The target was a DOMON domain-containing protein from Gemmatimonas groenlandica, and the sequence used may be just one domain of it. The binder was a 65-residue minibinder.

Target sequence: MPAATPAAPAADSGAVLALDGEGLRVFLQPSGAARLIAFGDARSVVVATVTRLRGGIQPEIAENLECRATVATWPTSGLQLWFTSDSADSAARFIGWSLGGRAPTDSTMPKLTTPSGIGLGSTRAALDSVYVARVARSSLGVEFSAGGLAGILATARPDAPIQNLWAGQVCLAR

Starting binder: MSIFKGLSSEEQKLQLRKMFKHYLKLKKKAKNGDENSIALFYFYNYLREMLEESGDPEYKDFFRR

Structure prediction before any mutation:
């Protein structure tokens, strides 16, 4: 990069994907400008954008008839994007994302976190340090909500890690 | 902004204080070489949006240097 390209002070040359309670955030480099990939955005745009930001790795896209949703899954990271069930790609809408349920298979990819650094494996103490979180037992286990995020902690202890994380409308077996 | 979802007025103030404390932690780490300045810059911009959305007067001077 430095040897091949002179610095371009106004032009962004990269981006970082982050988790958000209203969708996914993209932070442009080097400006730091933020863009929200919001729930309600068209599936075609969301999948293309996320695929590019995840190294060009194509997701597996499948219908979940029980949940009446289309799910795009990146198996190496465990990231799932949930969409309304619609035959037209441009008509299907982004409604949720989920992370967890299986270990990532590629440890060389950057860990997905919120802008505050919260992701799978973050402790309850770390979550509490950056969010006003509510924690309660549910049919899914020790469930929390924080800033539009939801998830499962291994236990209620401060050192317990986040095992599952999601936002928006995600169909979970409850 | 979803970060304030379901929070009372007092809980929103607490939420902002937590995020501001996190910013100060990142700033200290960047100053000590423990964190890159790109991560600090991303969080600063995120925090700025959050503070502007809230309109909390406690932080009205945060962006004045």
């Amino acid at each position: 990069m430095p040897a091949a390209t002179p610095a371009a002070p106004a032009a962004d040359s990269g981006a970082v994907l982050a988790l958000d309670g209203e969708g996914l955030r993209v932070f442009l480099q080097p400006s730091g400008a933020a863009r929200l990939i919001a729930f309600g955005d068209a599936r075609s745009v969301v999948v293309a954008t996320v695929t590019r930001l995840r190294g060009g790795i194509q997701p597996e896209i499948a219908e979940n008839l029980e949940c009446r949703a289309t799910v795009a899954t990146w198996p190496t990271s465990g990231l799932q994007l949930w969409f309304t069930s619609d035959s037209a790609d441009s008509a299907a809408r982004f409604i949720g994302w989920s992370l967890g349920g299986r270990a990532p298979t590629d440890s060389t990819m950057p860990k997905l976190t919120t802008p505050s650094g919260i992701g799978l494996g973050s402790t309850r103490a770390a979550l509490d340090s950056v969010y006003v979180a509510r924690v309660a037992r549910s049919s899914l286990g020790v469930e929390f909500s924080a800033g539009g995020l939801a998830g499962i902690l291994a236990t209620a202890r401060p050192d317990a890690p986040i095992q599952n994380l999601w936002a928006g409308q995600v169909c979970l077996a409850r | 902004m979803s970060i304030f979802k379901g929070l009372s007025s007092e809980e929103q103030k607490l939420q902002l204080r937590k995020m501001f404390k996190h910013y100060l932690k990142l700033k200290k780490k960047a100053k000590n070489g423990d964190e890159n300045s790109i991560a600090l810059f991303y969080f600063y911009n995120y925090l700025r949006e959050m503070l502007e959305e809230s309109g909390d007067p406690e932080y009205k001077d945060f962006f004045r240097r």

The site on the target included strand residues R25, F27 and Q29, loops at G21–E22, P30–S31, P115–S116 and G147–G148, and a stretch from D128 to R134 that passed from helix through loop to strand. The binder met it with an N-terminal loop and two helices. Every structure and every shift in binding described here was a prediction, not a measurement.

Round 1 changed F to E at position 43, in the binder's second helix, where the ring had rested against target P115 and S116. The variant ranked worse than the starting design. The glutamate hydrogen-bonded to S116 but left P115, suggesting that a polar contact was poor compensation for an aromatic ring against proline.

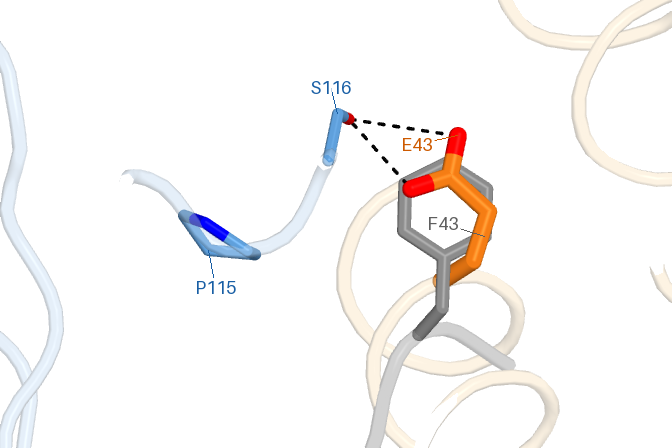
F to E at position 43 beside target P115 and S116, with the old side chain in gray, the new one in orange and target residues in blue. Here and below, any dashes link polar atoms that lie close in one sampled model; the text goes by what most predictions agree on, which may be fewer bonds.

Round 2 combined S to N at position 2, I to L at position 3 and Q to M at position 15. In the binder's loop, S2 had touched target G21, E22, G147 and G148, and I3 had lain against Y131 and G147. From the first helix, Q15 had hydrogen-bonded to the target backbone at V130 and V132. The combination ranked worse. Methionine touched Y131 but could not make those bonds, N2 let go of G147 and G148, and L3 kept only G147. Any of these losses could have mattered.

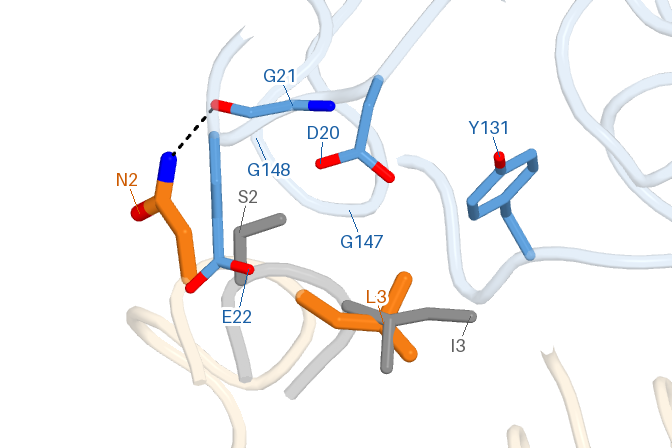
S to N at position 2 and I to L at position 3, near target G21, E22, Y131, G147 and G148.

Round 3 tried Q to R at position 15 alone, replacing the amide that had bonded to target V130 and V132. This ranked far worse. Arginine still lay against Y131, but those bonds disappeared, and binder S2 lost several contacts too. Glutamine's length and its ability to both donate and accept hydrogen bonds probably suited this exposed backbone.

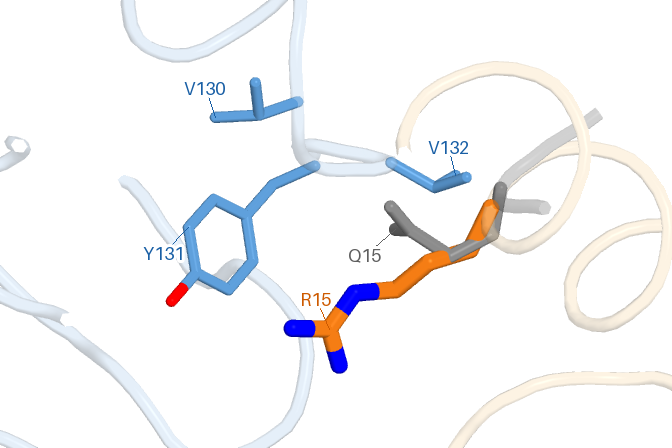
Q to R at position 15, with target V130, Y131 and V132.

Round 4 made H to T at position 22, F to V at position 41 and Y to F at position 42. Binder H22 had bonded to the target's S116 backbone, F41 had covered S31 and G32, and Y42 had sat against V16, F27 and G32 while bonding to Q29. The design ranked worse. T22 bonded to the S129 backbone instead, V41 made no lasting contact, and F42 kept the packing without the Q29 bond. The cost could not be assigned to one change.

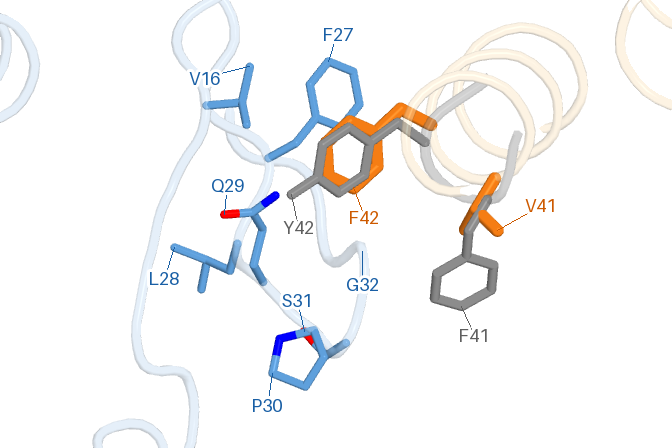
Y to F at position 42 and F to V at position 41, with target V16, F27, Q29, S31 and G32.

In round 5 the changes were Q to R at position 15, H to S at position 22 and F to Y at position 41. The old residues had engaged the target's V130–V132 backbone, S116 and S31–G32, respectively. The variant ranked far worse and could not be placed reliably on the target. R15 had been damaging alone, so it may have been enough to explain this.

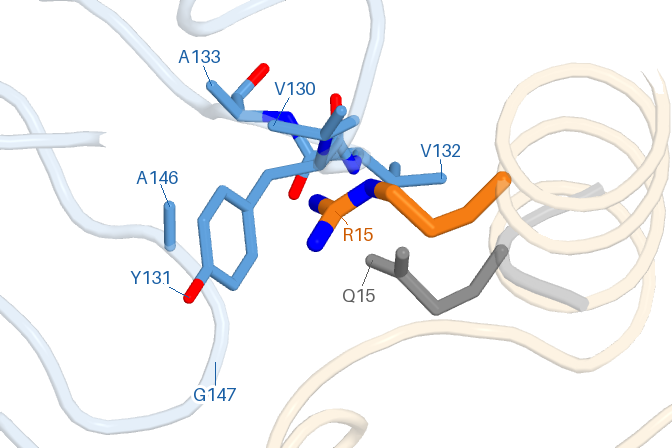
Q to R at position 15, laid onto the earlier design's pose near target V130, Y131 and V132.

Round 6 brought G to D at position 6, Q to W at position 15 and M to Y at position 19. The backbone of binder G6 had bonded to target R134, while Q15 and M19 had both met V130 and Y131. It ranked far worse, with no dependable binding position. Bulky rings on neighbouring helical turns may have crowded the target, though that remained a guess.

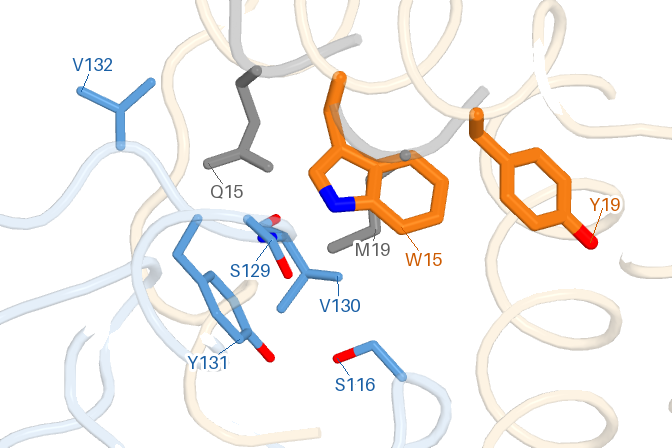
Q to W at position 15 and M to Y at position 19, laid onto the earlier pose near target S116, V130, Y131 and V132.

Round 7 joined G to Q at position 6, Q to M at position 15 and Y to W at position 46. Binder G6 and Q15 had bonded to target R134 and V130/V132, and Y46 had nestled against R25, F27 and P115. The ranking was far worse. Q6 kept the backbone bond, and W46 kept the packing and added a bond to target D20. M15 again lacked glutamine's hydrogen bonds, making it the likeliest culprit.

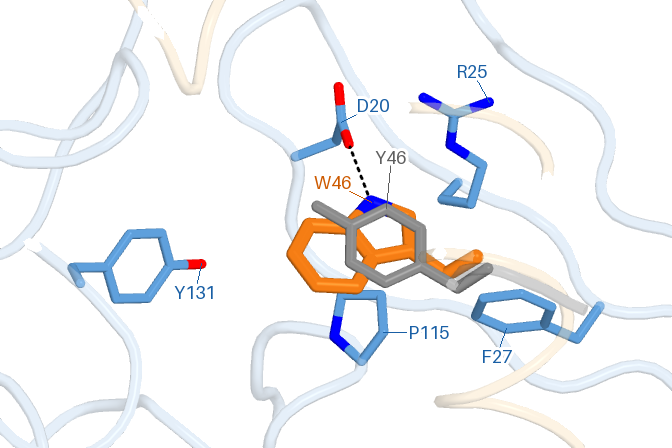
Y to W at position 46, among target D20, R25, F27 and P115.

Round 8 introduced I to R at position 3, L to N at position 14 and Y to F at position 46. These had touched target Y131 and G147, V132, and R25, F27 and P115, respectively. This set ranked far worse. R3 formed salt bridges with target D20 and E22, but abandoned Y131 and came near the like-charged R25. N14 put a polar group against V132, and F46 retained only P115. The lost nonpolar packing plausibly outweighed the new charge pairs.

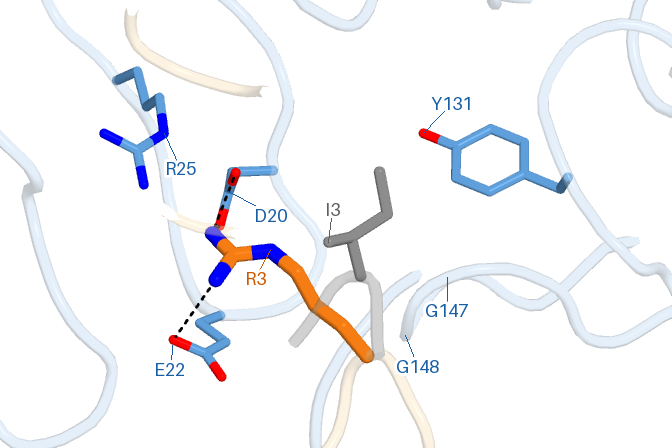
I to R at position 3, with target D20, E22, R25, Y131 and G147.

Round 9 made S to A at position 2, M to L at position 19 and Y to N at position 42. Binder S2 had met the target's G21–E22 and G147–G148 loops, M19 had touched S116, V130 and Y131, and Y42 had spanned V16, F27, Q29 and G32. The design ranked better and became the running best, carrying all three changes forward. A2 held both loops through packing and backbone bonds, L19 only grazed V130, and N42 kept F27 and the Q29 bond. The interface had thinned, so the contacts did not explain the gain or show which change produced it.

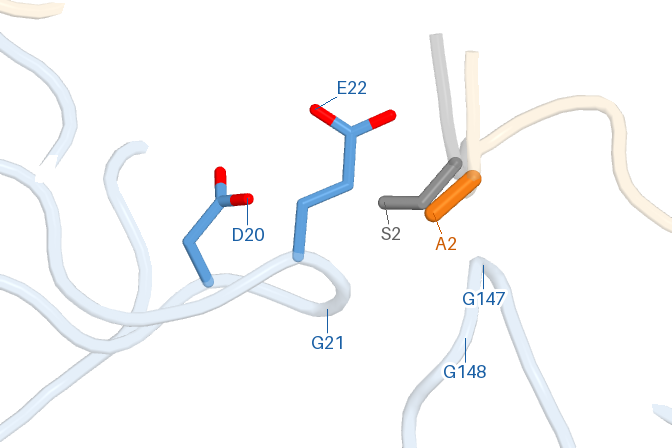
S to A at position 2, beside target G21, E22, G147 and G148.

Round 10 changed L to A at position 14, L to E at position 19 and F to L at position 41. Binder L14 had leaned on target V132, L19 had brushed V130, and F41 had covered S31 and G32. Against the new running best it ranked far worse, and its placement was uncertain. Shrinking nonpolar side chains and putting a charge near V130 could each have contributed.

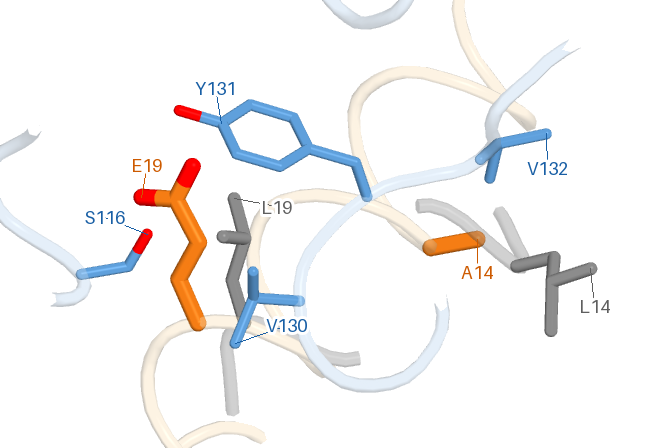
L to E at position 19 and L to A at position 14, near target V130, Y131 and V132.

Round 11 tested N to T at position 42, where asparagine had touched target F27 and bonded to Q29. The ranking hardly moved, and N42 stayed. Threonine traded the Q29 bond for contact with P115, while binder F41 reached Q29 and P30. The position seemed to accept either small polar residue.

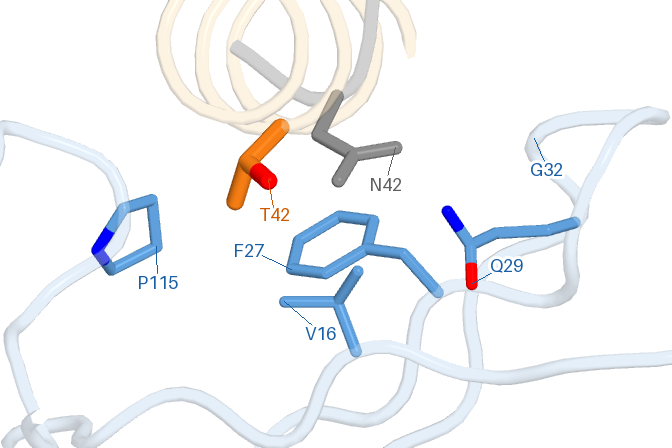
N to T at position 42, with target F27, Q29 and P115.

Round 12 made I to L at position 3 by itself, where isoleucine had lain against target Y131 and G147. It ranked better, and L3 joined the running best. Leucine touched only Y131, so the gain came with no added contact; its different branching may have fitted the ring more comfortably. This also suggested that the other changes had caused the decline in round 2, although the background differed.

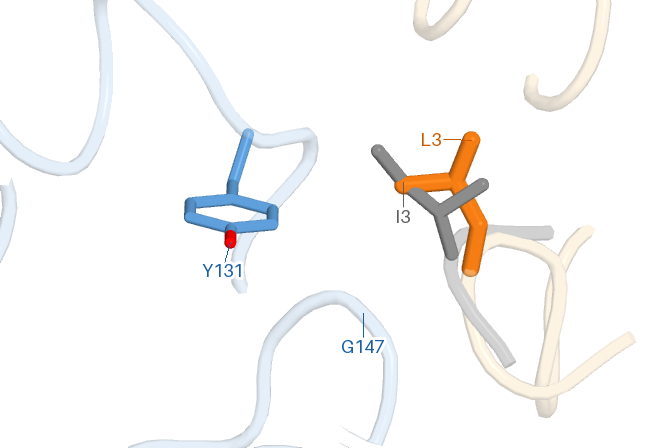
I to L at position 3, next to target Y131 and G147.

Round 13 put in A to Y at position 39, a second-helix residue that had made no consistent contact with the target. The variant ranked about level and was not kept. Tyrosine hydrogen-bonded to the target backbone at P115, S116 and G117, but these bonds may only have replaced bonds to water.

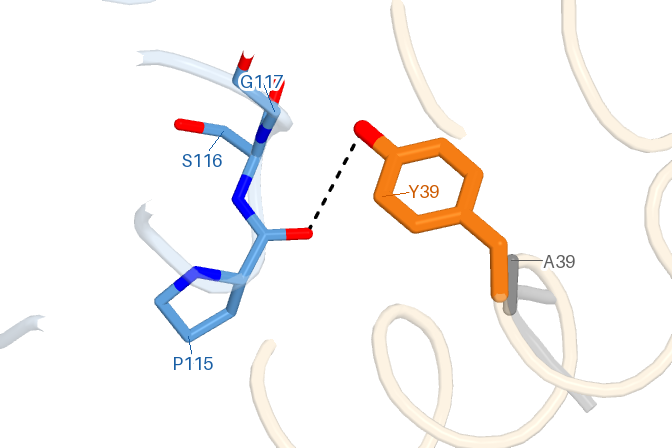
A to Y at position 39, by target P115, S116 and G117.

Round 14 was F to Y at position 43, the ring against target P115 and S116. The ranking was essentially unchanged, and F43 remained. Tyrosine kept the same contacts. Together with round 1, this pointed to the ring as the useful feature.

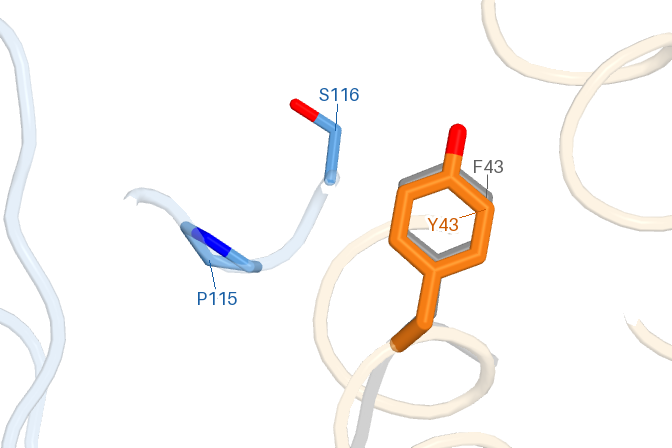
F to Y at position 43, against target P115 and S116.

Round 15 changed I to Q at position 38, which had only skimmed target V16 and Q29. It ranked about the same and was left out. Glutamine lay against Q29 and P30 and bonded to the P30 backbone, while binder N42 lost its Q29 bond, perhaps an even trade.

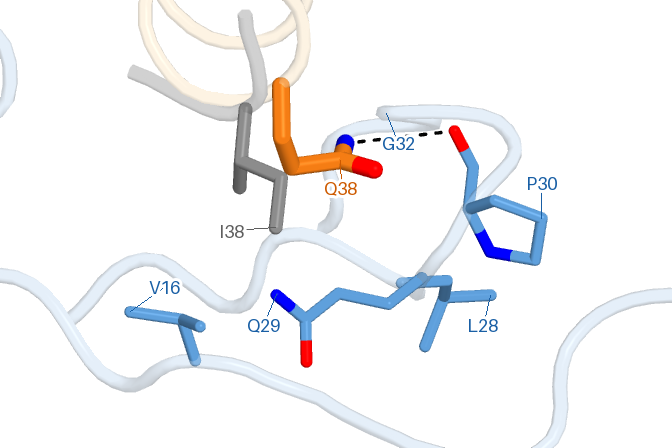
I to Q at position 38, near target V16, Q29 and P30.

Round 16 grouped I to Q at position 38, F to L at position 41 and F to Y at position 43. The old residues had lain near target V16 and Q29, on S31 and G32, and on P115 and S116. Together they ranked worse. L41 fell out of contact, Q38 made only glancing contact, and Y43 kept just P115. Since the changes at 38 and 43 had each been neutral alone, loss of the F41 ring was the likely cause.

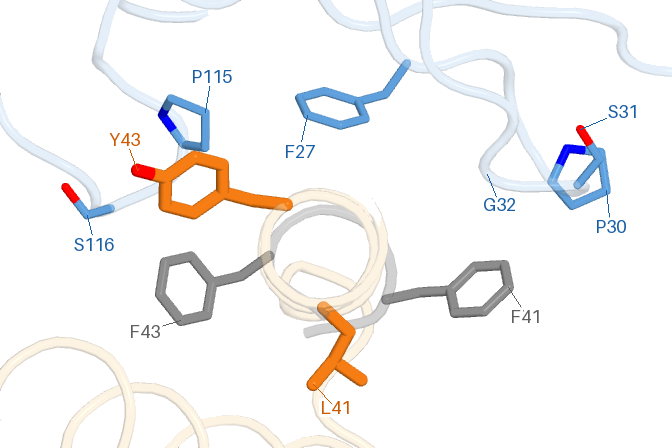
F to Y at position 43 and F to L at position 41, with target S31, G32, P115 and S116.

Round 17 involved A to S at position 2, L to H at position 3 and F to L at position 41. Binder A2 had met target G21, E22 and G148, L3 had rested on Y131, and F41 on S31 and G32. The result ranked far worse. S2 bonded to target D20, G21 and G147, and H3 to S116 and Y131. However, L41 again lost contact, and the binder's bonds to R134 from G6 and to G32 from N45 vanished. The new polar contacts may have come at the price of a poorer overall fit.

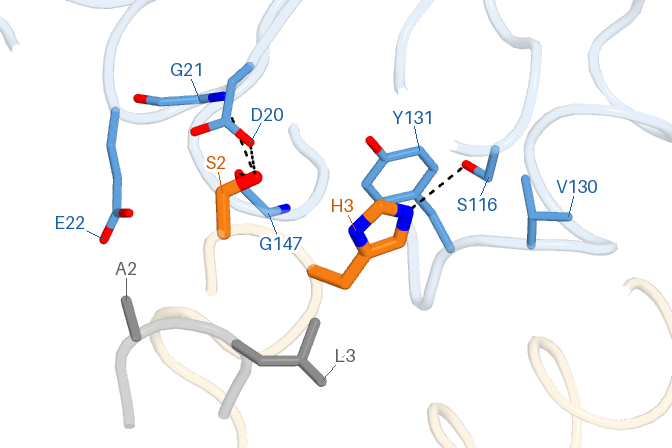
A to S at position 2 and L to H at position 3, with the old binder laid onto the new pose near target D20, G21, S116, Y131 and G147.

Round 18 tried L to I at position 51, a second-helix residue away from the target. It ranked much the same, so L51 stayed. Isoleucine made no contact either, as might be expected of a conservative swap outside the interface.

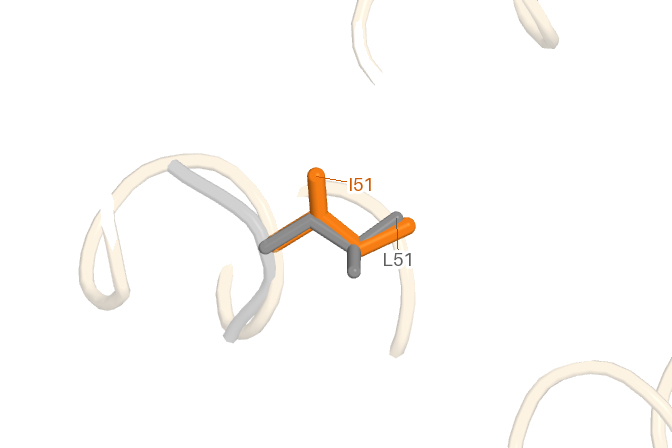
L to I at position 51, with no target residue close enough to be drawn.

Round 19 made A to G at position 2, K to A at position 18 and M to L at position 50. Binder A2 had touched target G21, E22 and G148, K18 had stretched along S129–V132 and bonded to the D128 backbone, and M50 had grazed R25. The variant ranked far worse. G2 kept only its backbone bond to E22, A18 reached only V130, and L50 lost touch. Binder E11 and L14 also stopped packing against V132. Losing lysine's long reach was a plausible main cause, though it was not tested alone.

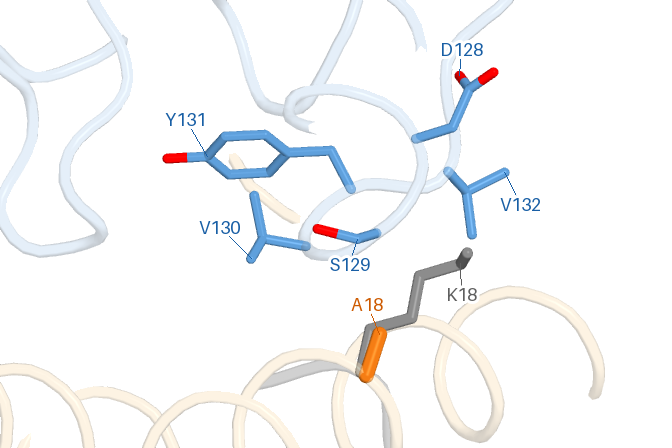
K to A at position 18, alongside target D128 to V132.

The best design overall was that of round 12. It ranked better than the start and had a confidently predicted interface. It carried S to A at position 2, I to L at position 3, M to L at position 19 and Y to N at position 42.

Final binder: MALFKGLSSEEQKLQLRKLFKHYLKLKKKAKNGDENSIALFNFYNYLREMLEESGDPEYKDFFRR

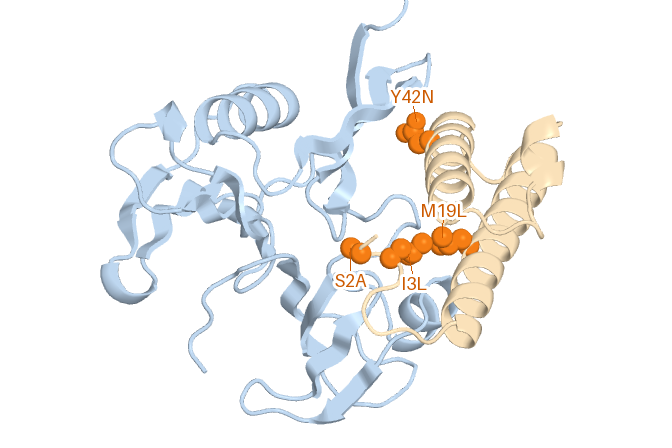
The whole final complex, with the target in pale blue, the binder in pale orange and the side chains that differ from the start as orange spheres.

For this target, the predictions favored a binder that followed the D128–R134 stretch closely. Glutamine at binder position 15 had the clearest support, bonding to the target's V130 and V132 backbone; every design that replaced it ranked worse or far worse. Around it, the best design kept a long lysine at 18, nonpolar L7 and L14 against target V132, E11 paired with target R134, and H22 bonded to target S116, although none of these was tested alone. In the binder's loop, leucine was preferred at 3 against target Y131, beside a small alanine at 2.

On the second helix, the predictions favored an aromatic ring at 43 against target P115 and, less directly, phenylalanine at 41 over S31–G32. Y46 lay against target R25, F27 and P115, E49 paired with R25, and a small polar residue sufficed at 42. The predictions argued against losing the amide at 15, trading nonpolar packing for charged or polar groups at 3 and 43, and shrinking the side chain at 41. Extra hydrogen bonds from positions 38 and 39 brought no predicted gain in binding.